# Design review: a minibinder for holo-[acyl-carrier-protein] synthase

The binder covered a β-sheet face of bacterial holo-[acyl-carrier-protein] synthase. This surface combined valines, leucines and a phenylalanine with serines, an accessible strand edge and several charged side chains.

Target sequence: MILGLGVDIVQISRIEAALKRHGRRFENRLFTAEELAYCRKRPRPALHLAGRFAAKEAASKALGTGMRGVSFREIEIIREPSGRPGLRFHGRAAEVARALGVRTAFVSLSHEQGVAVAVVVLEG

Starting binder, 67 residues: MNRLGYLLSDFSKEFWEKIAEILRNGGEPVVRKDEKGNPVLYIYDPVEDVYYTMDGEVVPVEEVESR

All structures and binding outcomes here were predicted by computation, and none came from an assay. The starting binder, which could not be placed reliably on the target, served as the first lead. Every edit was made to the binder, and each variant was compared with the current lead.

## 1. Glu28Ala

The Glu28Ala variant was predicted to leave the binder about as able to bind the target. Removing this loop's carboxylate left the binding mode unresolved, and the edit was not kept.

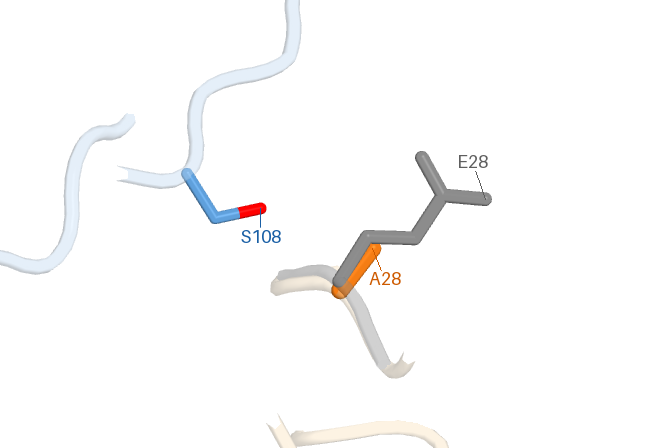
Glu28Ala near target Ser108, with the old side chain gray, the new one orange and target residues blue. Each close-up shows one of several predicted models, with close polar atoms joined by dashes; some don't hold up in repeat predictions, and the text doesn't count them.

## 2. Leu8His

Leu8His was predicted to roughly preserve affinity. Neither leucine nor the more polar histidine in this loop gave a dependable complex, and the lead stayed unchanged.

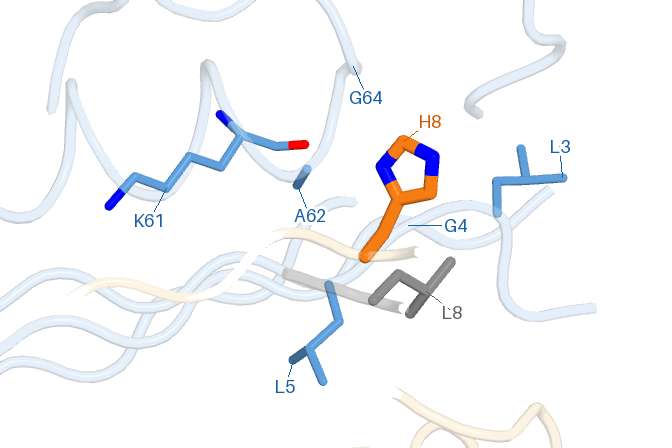
Leu8His with target Leu3, Gly4, Leu5 and Lys61.

## 3. Val31Leu

The Val31Leu variant was expected to lose affinity and was dropped. Leucine generally suits strands less well than valine, which may have mattered in the binder's second strand, but there were no reliable contacts to compare.

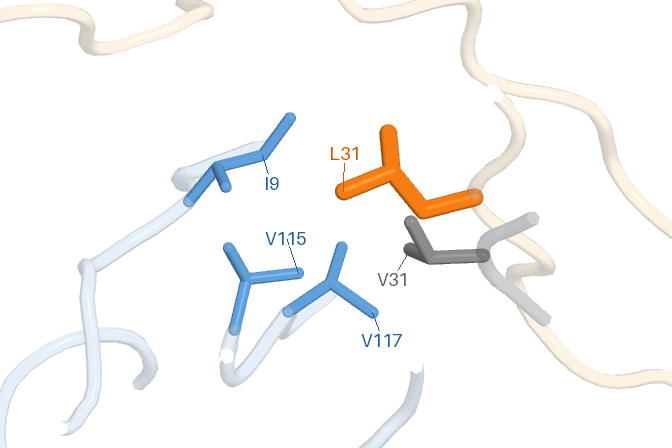
Val31Leu with target Ile9, Val115 and Val117.

## 4. Tyr6Val

Tyr6Val left modelled binding about the same and was not adopted. The smaller side chain, in the binder's first strand, found no lasting contact with the target.

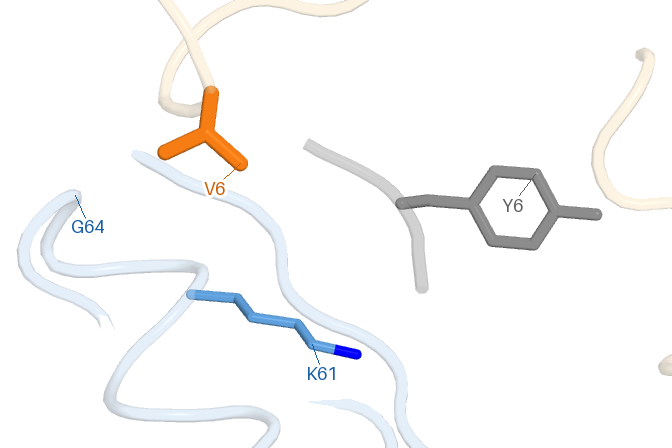
Tyr6Val near target Lys61 and Gly64, with the old binder superimposed on the new pose.

## 5. Gly5Asn

Gly5Asn was predicted to maintain similar affinity. Adding an amide side chain to the first strand left the binder's placement uncertain, and the starting design remained the lead.

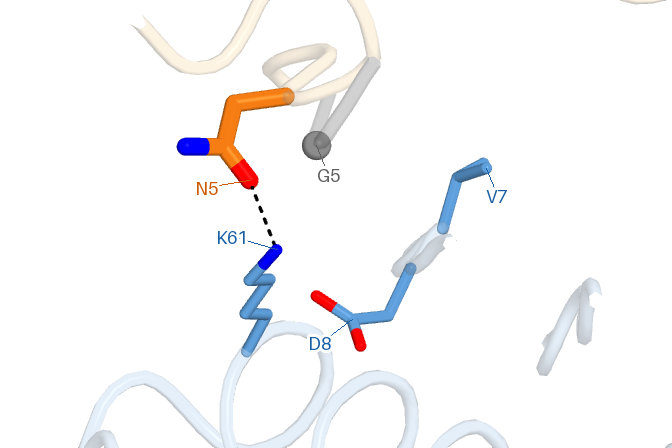
Gly5Asn with target Val7, Asp8 and Lys61.

## 6. Ile19Tyr/Arg24Ala

The Ile19Tyr/Arg24Ala variant lost predicted affinity and was set aside. It added an aromatic ring to the first helix and removed a positive charge. With two edits and no trustworthy complex, the cause remained open.

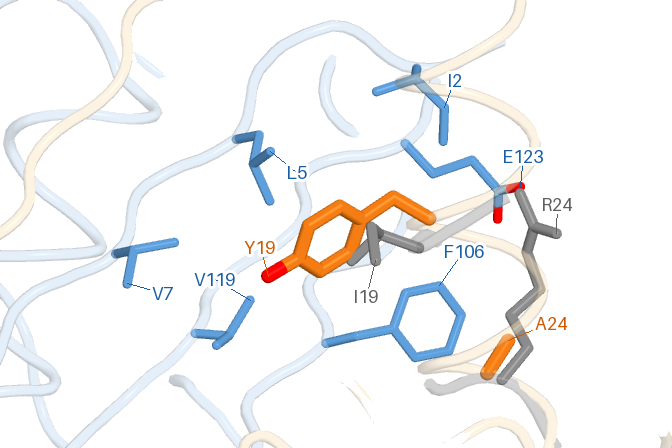
Ile19Tyr/Arg24Ala with target Ile2, Leu5, Phe106 and Glu123.

## 7. Leu23Val

Leu23Val was predicted to leave the binder better able to bind, and it became the current lead. The complex was now well defined, with Val23 in the first helix resting against target Phe106, Val119 and Val121. The shorter side chain probably let the helix settle onto this hydrophobic patch.

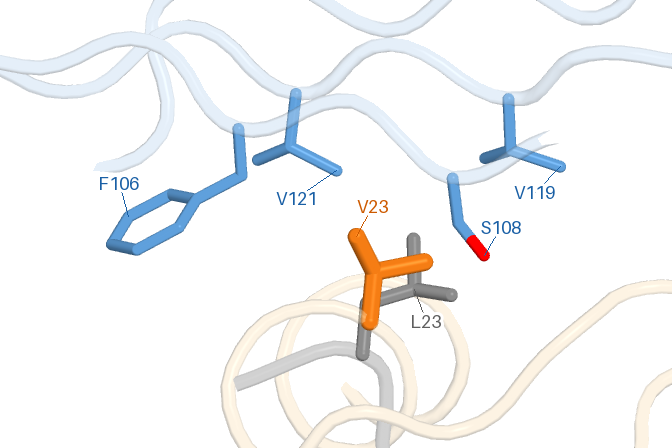
Leu23Val with target Phe106, Ser108, Val119 and Val121.

## 8. Ile19Phe/Pro29Asn

Ile19Phe/Pro29Asn was predicted to reduce affinity sharply and was rejected. Ile19 had lain against target Leu5. Pro29 had covered target Ser108, Leu109, Val117 and Val119, with a backbone hydrogen bond to Ser110. The variant no longer docked reliably, perhaps through crowding at position 19, loss of the nonpolar proline ring, or both.

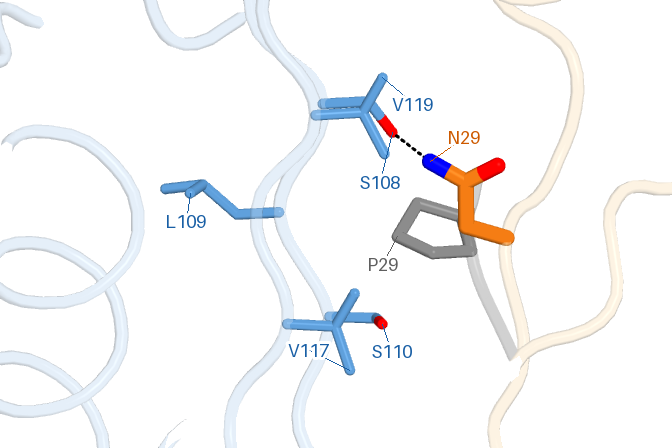
Pro29Asn with target Ser108, Ser110, Val117 and Val119.

## 9. Gly27Asp

The Gly27Asp variant was expected to lose a great deal of affinity and was discarded. The loop glycine had made a backbone hydrogen bond to target Ser108, whereas aspartate left the complex undefined. The loop may have needed a backbone shape that glycine adopts more easily.

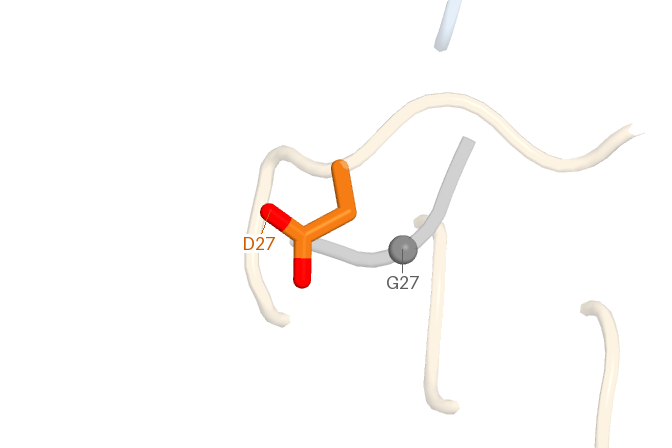
Gly27Asp, with no target residue near enough to be drawn.

## 10. Arg24Gln

Arg24Gln left the binder less able to bind in the prediction and was not kept. From the first helix, Arg24 had leaned on target Phe106 and formed a salt bridge with target Glu123. Neutral glutamine cannot supply that charge pair, a plausible reason why the placement became uncertain.

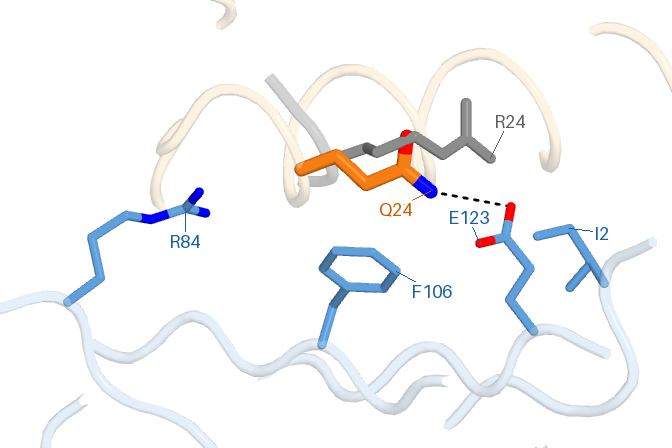
Arg24Gln with target Arg84, Phe106 and Glu123.

## 11. Tyr6Phe/Val23Leu

Tyr6Phe/Val23Leu was predicted to reduce affinity, so the lead stood. Tyr6 had paired its backbone with target Val7 and packed against it, while Val23 had occupied the hydrophobic patch. The variant had no dependable binding mode. Variant 7 made the restored leucine the likelier cause, although removal of the tyrosine hydroxyl was never tested alone.

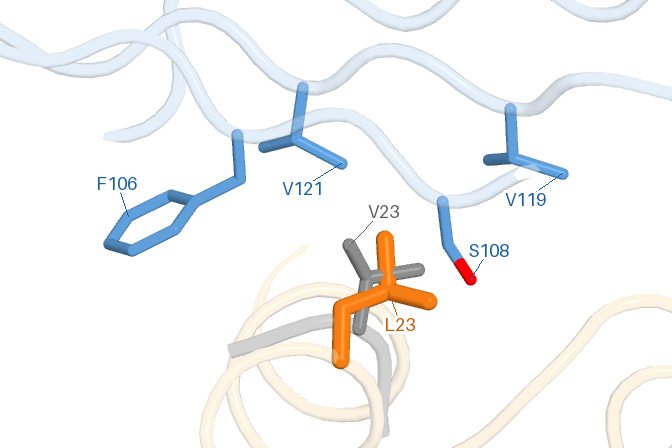
Val23Leu with target Phe106, Val119 and Val121.

## 12. Lys13Pro/Pro39Tyr

The Lys13Pro/Pro39Tyr variant gained predicted affinity, and both edits were carried forward. Position 13, in the first helix, had no persistent target contact before or after. In the third strand, where proline had also made none, Tyr39 hydrogen-bonded to target Gln11 and rested on target Val115. Its long reach and hydroxyl offered a plausible explanation, though Pro13 could have contributed through the fold.

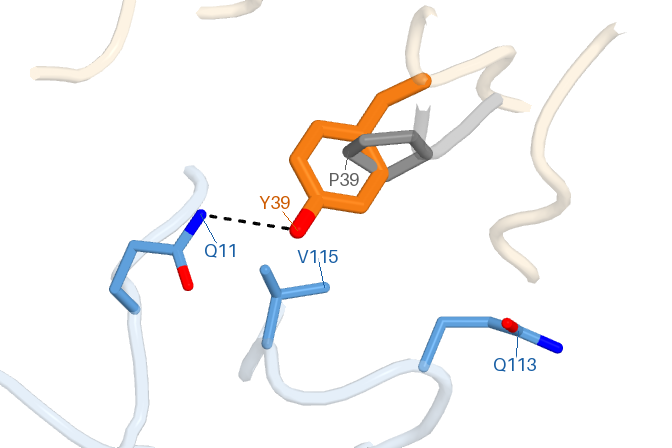
Pro39Tyr with target Gln11, Gln113 and Val115.

## 13. Val31Leu

On the new lead, Val31Leu was predicted to leave the binder far less able to bind and was dropped. Val31 had fitted against target Val115 and Val117, with a backbone hydrogen bond to target Glu112. Leucine gave no settled complex. Together with variant 3, this suggested a preference for a compact, β-branched residue.

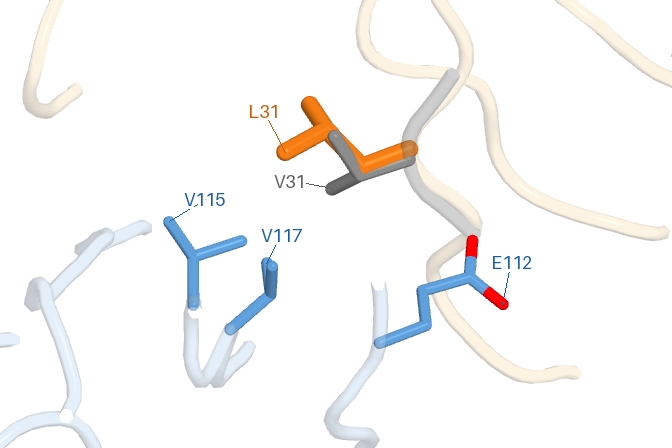
Val31Leu with target Glu112, Val115 and Val117.

## 14. Trp16Leu

Trp16Leu reduced computed affinity and was not adopted. Leucine in the first helix retained tryptophan's contact with target Ile2 and added target Leu5. However, binder Leu8 shifted from target Leu5 to Gly4, and binder Ala20 lost target Val121. The large indole may have held neighbouring residues in position.

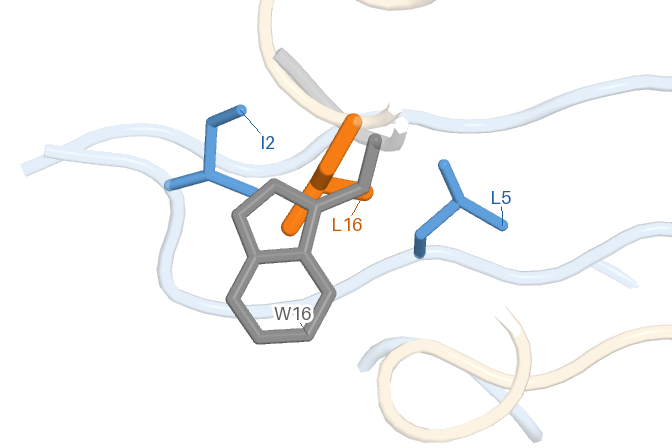
Trp16Leu with target Ile2 and Leu5.

## 15. Tyr6Asn/Arg24Leu

The Tyr6Asn/Arg24Leu variant was expected to lose affinity heavily and was rejected. It removed the ring beside target Val7 and the arginine that had engaged target Arg84, Phe106 and Glu123, leaving the binder without a reliable placement. Loss of the salt bridge fitted variant 10, but the two edits' shares could not be separated.

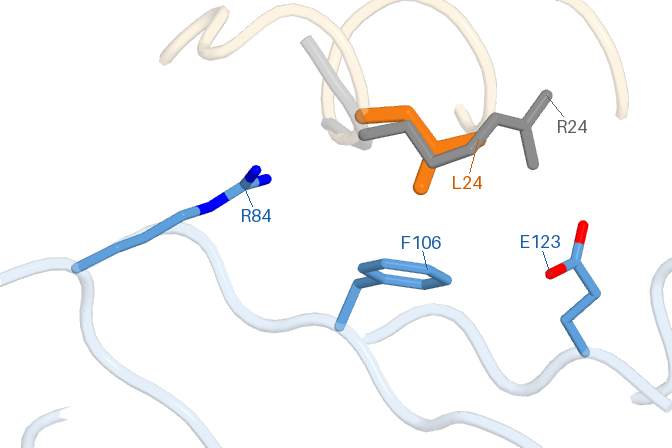
Arg24Leu with target Arg84, Phe106 and Glu123.

## 16. Leu7Arg

Leu7Arg was predicted to make the binder better able to bind, and it joined the lead. Leucine in the first strand had packed against target Lys61, whereas arginine only grazed target Leu5, Gly6 and Lys61. These contacts did not explain the gain.

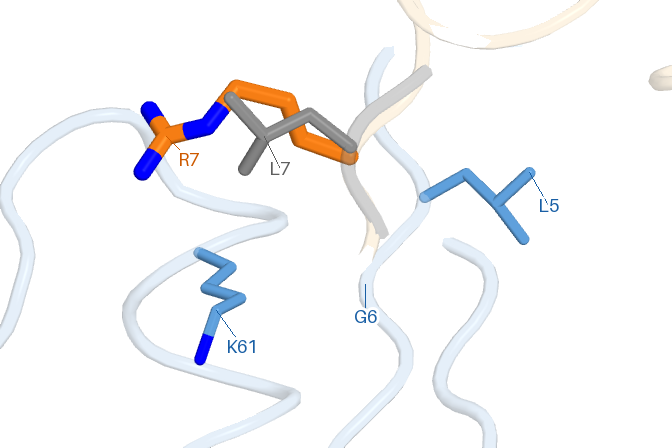
Leu7Arg with target Leu5, Gly6 and Lys61.

## 17. Gly5Ser/Val30Lys

Gly5Ser/Val30Lys was predicted to enhance affinity greatly and became the current lead. Ser5 packed against target Lys61, which glycine had only brushed. In the second strand, Lys30 replaced valine's marginal contact with target Glu112 with packing and a salt bridge. Binder Tyr39 also gained a hydrogen bond to the backbone of target Gln113. Charge pairing and closer packing may both have helped, but neither edit was tested alone.

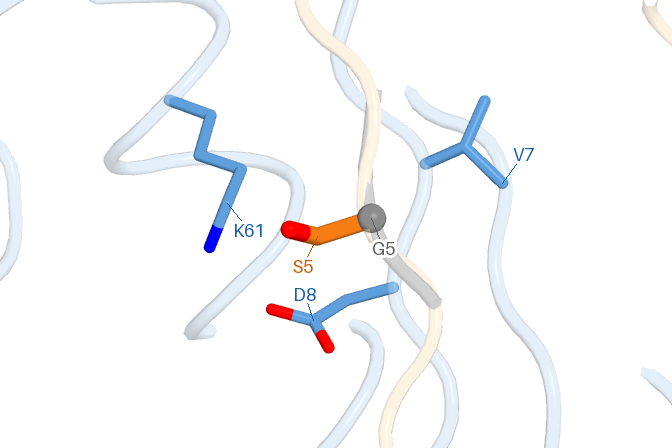
Gly5Ser with target Val7, Asp8 and Lys61.

## 18. Asn2His/Tyr6Leu

The Asn2His/Tyr6Leu variant suffered a large loss of predicted affinity and was discarded. Leu6 still touched target Val7, but the backbone hydrogen bonds from binder positions 6 and 8 to target Val7 and Leu5 disappeared. Binder Val31 and Tyr39 also lost their contacts with target Gln113.

In the terminal loop, His2 skimmed target Ile9 and Gln11, where asparagine had made no lasting contact, and Met1 reached target Arg14. These additions apparently could not offset the disrupted strand pairing, which could not be assigned to either edit alone.

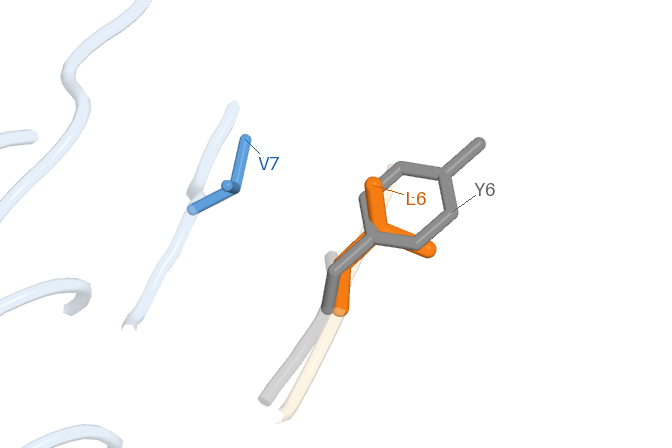
Tyr6Leu with target Val7.

## 19. Ala20Leu/Arg24Lys

Ala20Leu/Arg24Lys was predicted to leave the binder much less able to bind and was not kept. Leu20 retained alanine's contacts with target Ile2 and Val121 and added Phe106. Lys24 kept the contact with target Phe106 and the salt bridge to Glu123, but lost packing against Glu123 and the backbone hydrogen bond to target Arg84.

Binder Val23 left target Val119 and Val121 for Ser108, while binder Val31 gained packing against target Glu112. Extra bulk at position 20, the shorter lysine, or both may have displaced the helix.

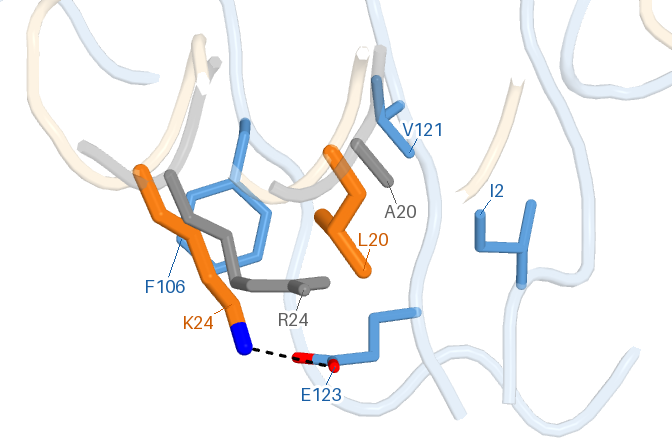
Ala20Leu/Arg24Lys with target Ile2, Phe106, Val121 and Glu123.

## The final lead

Variant 17 was the best overall, with far better predicted binding than the start and a confidently modelled interface. It carried Gly5Ser/Leu7Arg/Lys13Pro/Leu23Val/Val30Lys/Pro39Tyr.

Final sequence: MNRLSYRLSDFSPEFWEKIAEIVRNGGEPKVRKDEKGNYVLYIYDPVEDVYYTMDGEVVPVEEVESR

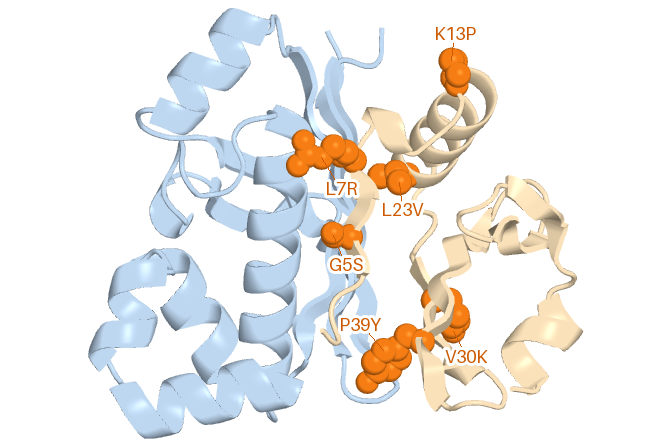
The whole final complex, with the target pale blue, the binder pale orange and side chains that differ from the start as orange spheres.

## What this target wants from a binder

The predictions favored a binder strand paired along the target's sheet, with the backbones of Leu4, Tyr6 and Leu8 bonded to target Ile9, Val7 and Leu5. Once the complex was defined, every variant replacing Tyr6 fared worse, although each carried a second edit. Nearby, binder Arg3 formed salt bridges with target Asp8 and Glu57, Ser5 met target Lys61, and Arg7 was preferred to leucine for unclear reasons.

Over the hydrophobic face, they favored compact side chains: binder Ala20 and Val23 around target Val121, and binder Pro29 and Val31 around target Val117. A large tryptophan suited binder position 16, beside target Ile2, and glycine suited loop position 27. Toward the polar margins, the best design placed Arg24 against target Glu123, Lys30 and Arg32 against target Glu112, and Tyr39 by target Gln11 and Gln113.

The single edits argued against leucine at binder positions 16, 23 and 31, aspartate at 27 and glutamine at 24. With less certainty, the paired edits argued against enlarging positions 19 or 20, replacing Pro29, or treating lysine as a substitute for Arg24.